Side-chain changes in an antibody Fv directed at a RelE/ParE family toxin

The target is a bacterial RelE/ParE family toxin of a type II toxin-antitoxin system.

Target sequence: MPFEIILAPEANADLRGIRAFHRAEILGAIDSHLQYAPTNLSRSRIKRLRLIDSPAYRLRVGDYRVYYDVNDDAQTVNILRVIHKGDSARYLGEAGGDA

Starting Fv, numbered sequentially along each chain: VH: EVQLVESGGGLIQPGGSLRLSCAASGLTFSKAGMSWVRQAPGKGLEWVSVIEPKGKTGYADSVKGRFTISRDNSKNTLYLQMNSLRAEDTAVYYCARILVLSDSWGQGTLVTVSS VL: DIQMTQSPSSLSASVGDRVTITCQASQDDNAWLNWYQQKPGKAPKLLIYDDTNLATGVPSRFSGSGSGTDFTFTISSLQPEDIATYYCQQTGSYPWTFGQGTRLEIK

All structures and changes in binding described here are computed, not measured.

1. The first step makes VH P53Y, replacing a CDR-H2 proline that rests against target Leu51, Ile52 and Asp53. If we introduce this change, we can expect looser binding. The variant cannot be placed reliably on the target, so it is only an inference that tyrosine fits poorly where the compact, rigid proline sits. The starting Fv remains the working design.

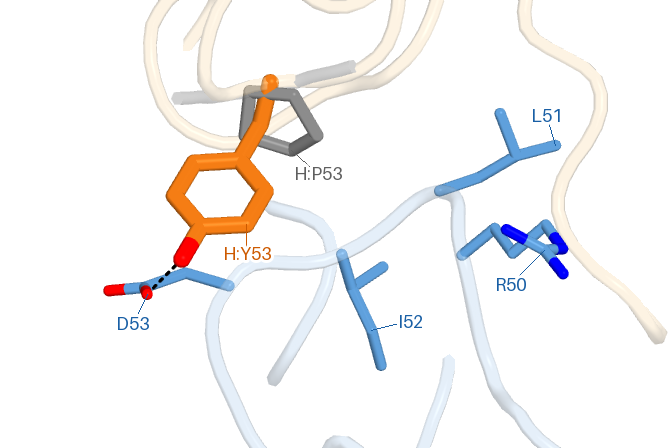
VH P53Y beside target Arg50, Leu51, Ile52 and Asp53, with the old side chain gray, the new one orange and the target residues blue. Dashes in these pictures mark polar contacts in a single prediction; only those that persist from model to model count as bonds in the text.

2. This step combines VH K54I, R97L and L101Y with VL N53S. VH Lys54 and Arg97 form salt bridges with target Asp53 and Asp98, respectively, and the arginine also hydrogen-bonds to the backbone of target Gly96. VH Leu101 meets target Ala89, while VL Asn53 grazes target Arg60. In silico, affinity declines sharply relative to the working design, and the changes are dropped. No dependable complex emerges. Removing positive charges that face acidic residues may contribute, but no single change can be blamed.

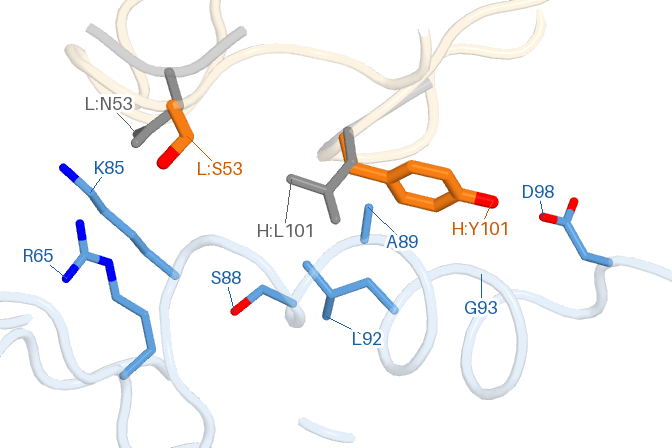
VH L101Y and VL N53S, with target residues including Lys85, Ser88, Ala89 and Leu92.

3. VH L27Y replaces a CDR-H1 leucine that only just reaches target Gly97. The change is predicted to boost affinity for the target, and it enters the working design. VH Tyr27 lies against target Gly97, and VH Ala32 gains contact with target Gly96. Glycines leave the backbone exposed, so a broad aromatic ring probably covers this stretch better than a branched leucine does.

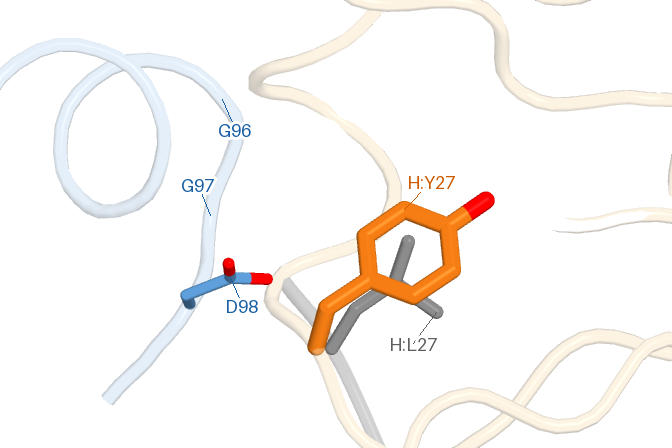
VH L27Y beside target Gly96, Gly97 and Asp98.

4. VH L101F alters a CDR-H3 leucine that now contacts Ser88, Ala89 and Leu92 in a target helix. The variant is expected to bind about as well as the working design does, and the leucine stays. Phenylalanine keeps target Leu92 and reaches Gly93, but leaves Ser88 and Ala89, apparently an even exchange in this setting.

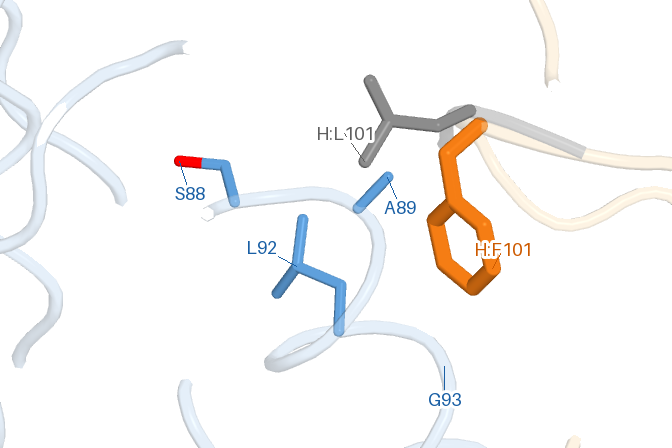
VH L101F beside target Ser88, Ala89, Leu92 and Gly93.

5. VH K31S and K54W are made together with VL N53Y and T56W. VH Lys31 lies along target Gly96 and Gly97, and VH Lys54 pairs with target Asp53. VL Asn53 and Thr56 lightly brush target Arg60 and Ala89, respectively. In essence, the combination pushes predicted binding steeply downward, and it is set aside. Its contacts cannot be assigned with confidence. The added aromatic bulk may crowd the interface, although that cannot be separated from the loss of the lysines.

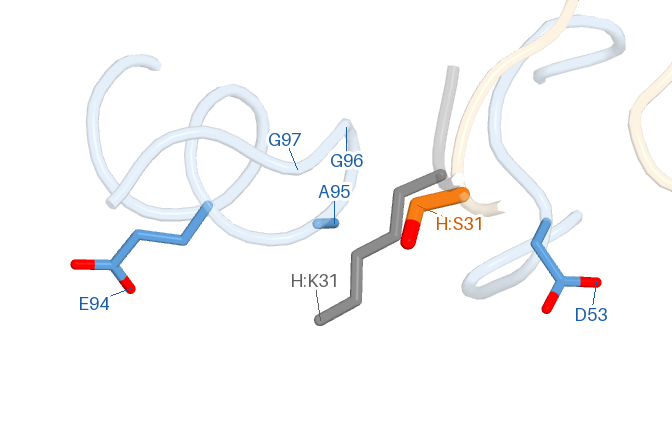
VH K31S, with target residues including Ala95, Gly96 and Gly97.

6. VH P53M returns to the proline beside target Leu51, Ile52 and Asp53. Should this change be adopted, the target is predicted to be held more weakly, so proline is retained. Methionine keeps target Ile52 and Asp53 but loses Leu51. Other contacts shift: VH Glu52 and Ile98 reach target Leu51, while VL Ala31 loses its backbone hydrogen bond to target Arg43. Together with the tyrosine result, this suggests that the site suits a small ring that constrains the loop.

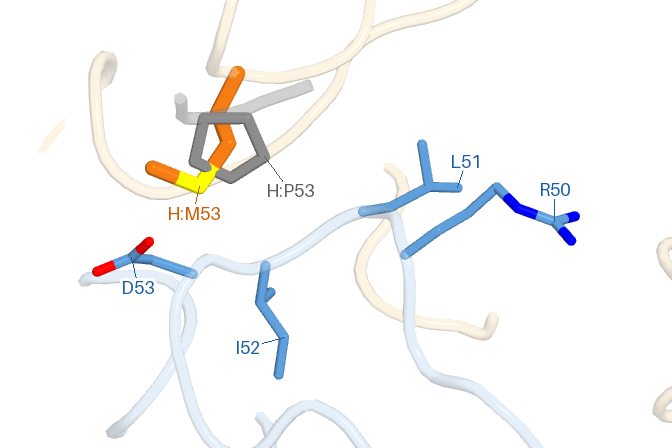
VH P53M beside target Arg50, Leu51, Ile52 and Asp53.

7. VH I98T substitutes a smaller, polar residue for a CDR-H3 isoleucine in marginal contact with target Leu51. If we introduce it, the modelled binding holds steady, and the working design is left unchanged. Threonine is just as peripheral. VH Glu52 and Leu99 gain contacts with hydrophobic target residues, perhaps offsetting the loss of contacts with target Asp53. That loss includes the VH Lys54 salt bridge, which therefore seems dispensable.

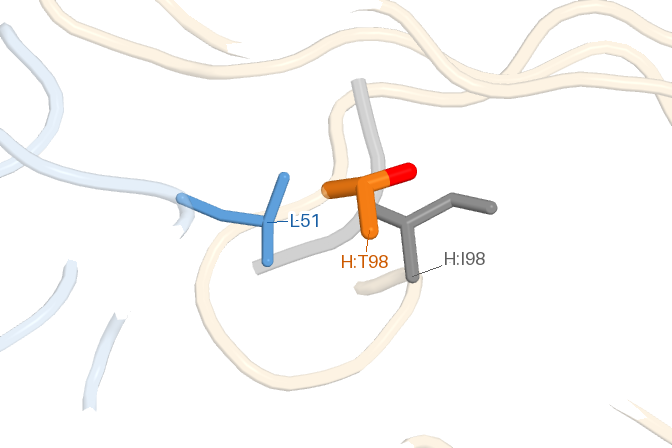
VH I98T beside target Leu51.

8. VH T28L replaces a CDR-H1 threonine that touches target Gly97 and shares a backbone-to-backbone hydrogen bond with it. In silico, affinity is on par with that of the working design, which keeps its threonine. Leucine preserves both interactions, suggesting that this position acts mainly through its backbone.

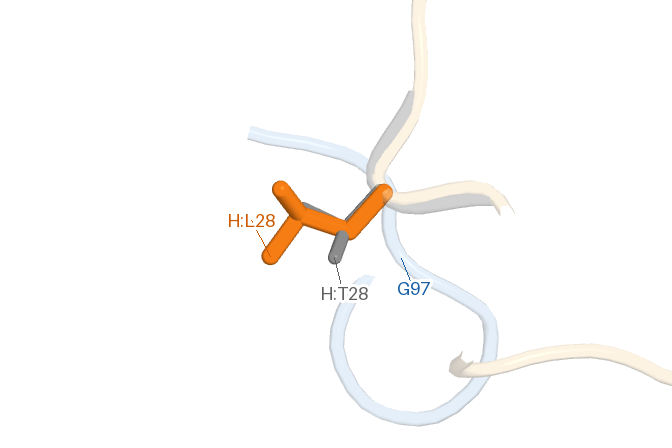
VH T28L beside target Gly97.

9. VH I98T is now combined with VL D28Y, A31G and N53T. VH Ile98, VL Asp28 and VL Asn53 make only glancing contact with target Leu51, Arg43 and Arg60, respectively, and VL Ala31 has a backbone hydrogen bond to target Arg43. Together the changes boost predicted affinity, and all four are carried forward. VL Tyr28 settles against target Ser42 and Ser44 and hydrogen-bonds to the backbone of Arg43 and Ser44. VL Gly31 makes a backbone hydrogen bond to target Lys47, and neighbouring VL Asn30 gains one to the backbone of target Ile46. VL Thr53 meets target Lys85, and VH Thr98 closes on target Leu51. A better fit of CDR-L1 along the target backbone is a plausible cause, since VH I98T alone is neutral, but the individual contributions are unresolved.

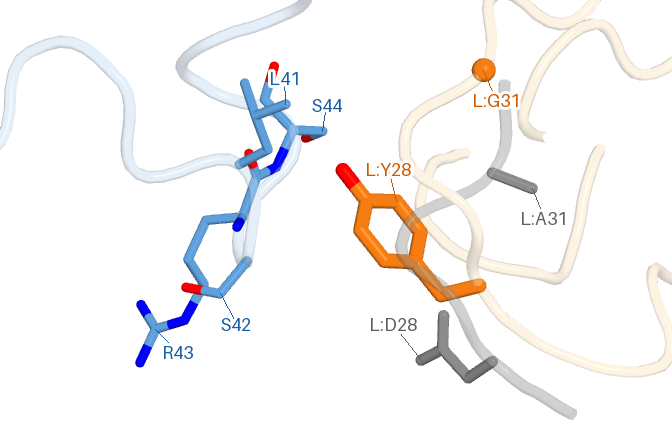
VL D28Y and A31G beside target Leu41, Ser42, Arg43 and Ser44.

10. This step makes VH G33A with VL Y49F, D50N and Y94D. VH Gly33 and VL Tyr49 hydrogen-bond to the target backbone at Leu51 and Ala89, respectively. VL Asp50 forms salt bridges with target Lys47, Arg58 and Arg65, while VL Tyr94 skims target Arg50 and Leu51. The variant is expected to bind far less avidly than the working design and is discarded. It yields no trustworthy structure. Neutralising an aspartate that faces a basic cluster is one likely cost, and removing the VL Tyr49 hydroxyl may be another.

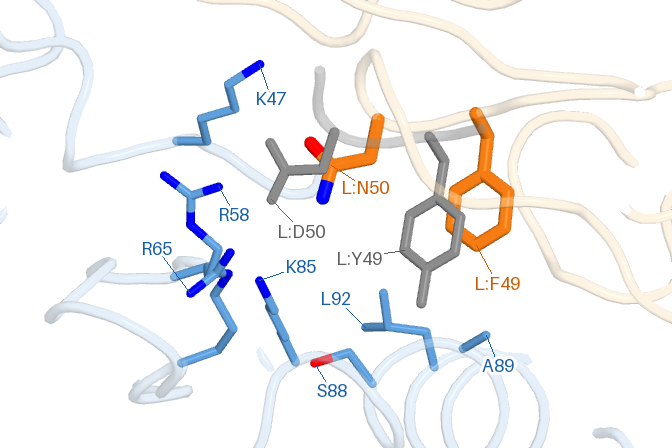
VL Y49F and D50N, with target residues including Lys47, Arg58, Arg65 and Ala89.

11. VH G33Y and T98I accompany VL N30W and W96Y. VH Gly33, VH Thr98 and VL Trp96 all engage target Leu51. VL Asn30 touches target Leu41 and Lys47 and hydrogen-bonds to the backbone of Leu41, Ile46 and Arg48. Overall, these changes push computed binding far downward, and none is kept. The bound arrangement is uncertain, but large rings in place of glycine and asparagine could obstruct close approach to the target backbone.

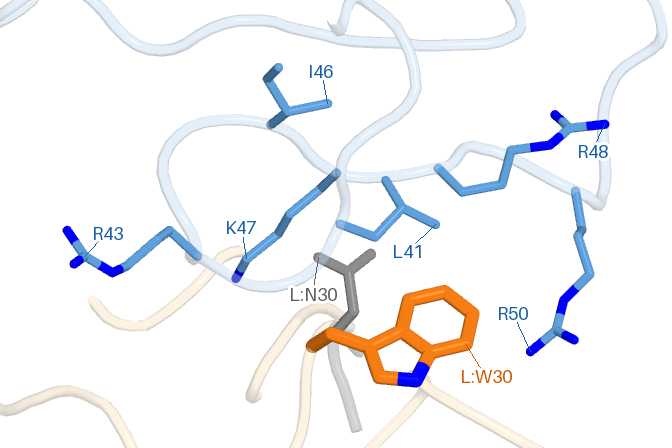
VL N30W, laid onto the earlier design's pose, with target residues including Leu41, Ile46, Lys47 and Arg48.

12. VL G31R adds a long, basic side chain where glycine makes a backbone hydrogen bond to target Lys47. Should it be adopted, the target is predicted to be held much more weakly, so glycine stays. That bond survives, but VL Tyr28 loses its bond to target Ser44, VL Asn30 its contact with target Lys47, and VH Glu52 its contact with target Leu51. Arginine probably displaces its neighbours, and its charge may be unwelcome near target Arg43 and Lys47.

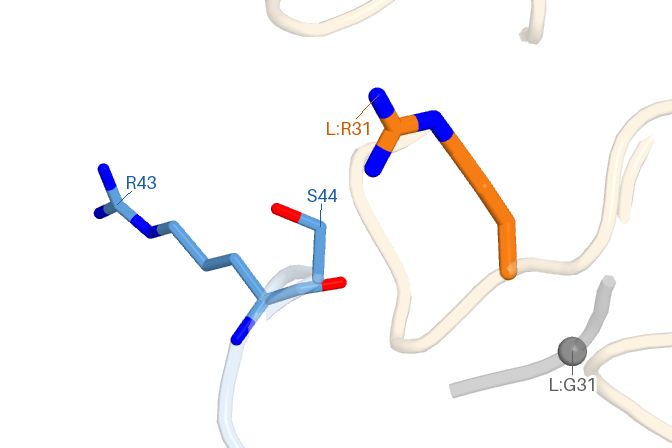
VL G31R beside target Arg43 and Ser44.

13. VH L101F is tried again, in a working design where the leucine has only slight contact with target Leu92. If we introduce it here, the prediction is tighter binding, and the change is adopted. Phenylalanine rests against target Leu92, although VL Tyr28 and Asn30 give up hydrogen bonds to target Arg43 and Arg48, respectively. In step 4 the leucine is already well seated, whereas here the larger ring appears to fill a gap. The value of a change can thus depend on the rest of the interface.

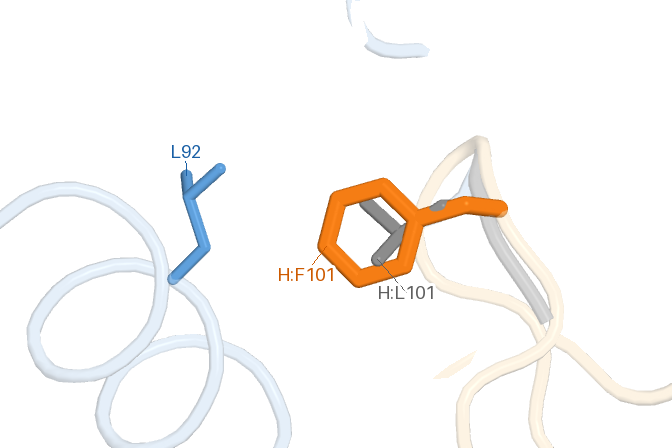
VH L101F beside target Leu92.

14. VL N30W, now made alone, replaces the asparagine that touches target Leu41 and hydrogen-bonds to the backbone of Leu41 and Ile46. In silico, affinity declines relative to the working design, which keeps the asparagine. Tryptophan spreads over target Leu41, Ser42 and Arg43 but makes neither hydrogen bond. Its extra surface apparently does not make up for a well-placed amide.

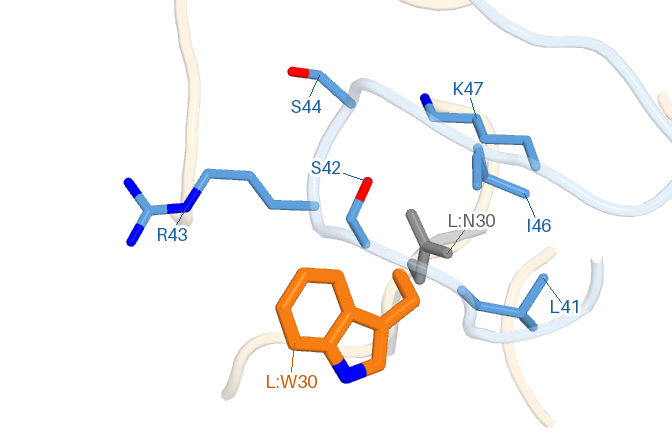
VL N30W, with target residues including Leu41, Ser42, Arg43 and Ile46.

15. VH T28N, K31T and V100N are combined with VL Y49H. VH Thr28 contacts target Gly97, VH Lys31 lies along target Gly96 and Gly97, and VH Val100 sits against target Leu49. VL Tyr49 touches target Ala89 and hydrogen-bonds to its backbone. The combination compromises predicted affinity and is not retained. VH Asn28 behaves like threonine, while new hydrogen bonds reach the target backbone from VH Thr31 (at Gly96 and Gly97) and VH Asn100 (at Arg48 and Arg50). VL His49 only grazes target Ala89 and Leu92. Polar groups must shed water to bind, so the new bonds may not repay the lost packing and tyrosine bond, though no change is isolated.

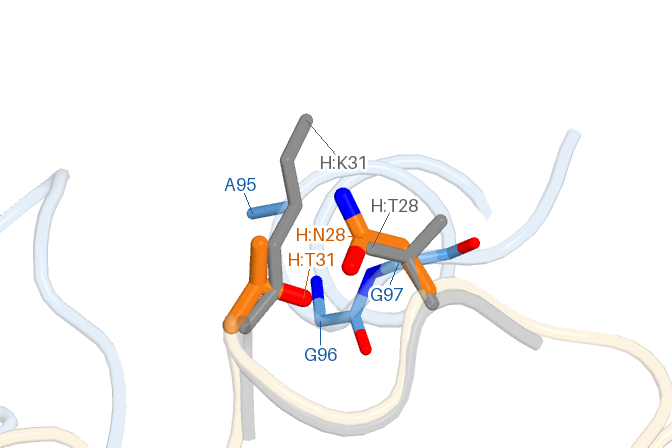
VH K31T and T28N beside target Ala95, Gly96 and Gly97.

The best design is the one reached in step 13, which is predicted to bind far better than the starting Fv. It carries VH L27Y, I98T and L101F, with VL D28Y, A31G and N53T.

Final sequence: VH: EVQLVESGGGLIQPGGSLRLSCAASGYTFSKAGMSWVRQAPGKGLEWVSVIEPKGKTGYADSVKGRFTISRDNSKNTLYLQMNSLRAEDTAVYYCARTLVFSDSWGQGTLVTVSS VL: DIQMTQSPSSLSASVGDRVTITCQASQYDNGWLNWYQQKPGKAPKLLIYDDTTLATGVPSRFSGSGSGTDFTFTISSLQPEDIATYYCQQTGSYPWTFGQGTRLEIK

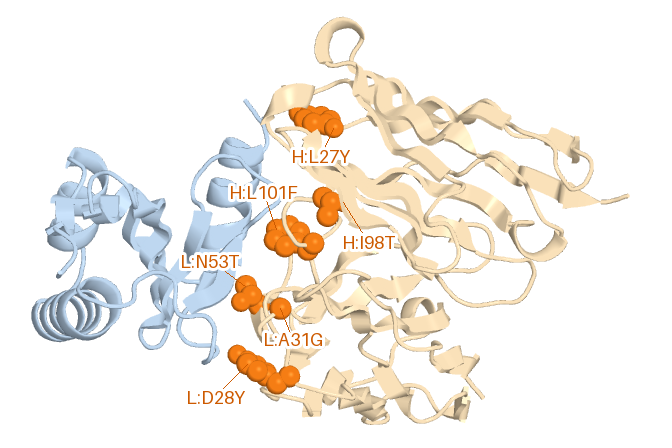
The whole final complex, with the target pale blue, the binder pale orange and the side chains that differ from the start as orange spheres.

For this target, the predictions favor aromatic rings where contact is otherwise marginal: VH Tyr27 on target Gly97, VH Phe101 on target Leu92 and, as part of a combined change, VL Tyr28 by target Ser44. They favor compact residues at close quarters, namely VH Pro53 against target Leu51 and Ile52, VL Gly31 at target Lys47, and the amide of VL Asn30 along the target backbone. VH position 28 appears tolerant, as its hydrogen bond comes from the backbone.

The favored design also keeps acidic VL Asp50 facing target Lys47, Arg58 and Arg65, and basic VH Arg97 facing target Asp98. Small VH Gly33 and aromatic VL Trp96 remain at target Leu51, hydrophobic VH Val100 at target Leu49, and VL Tyr49 at target Ala89, although these positions are varied only in combinations. The predictions disfavor larger side chains at VH 53 and VL 30, arginine at VL 31 and, more tentatively, trading established packing for new polar contacts.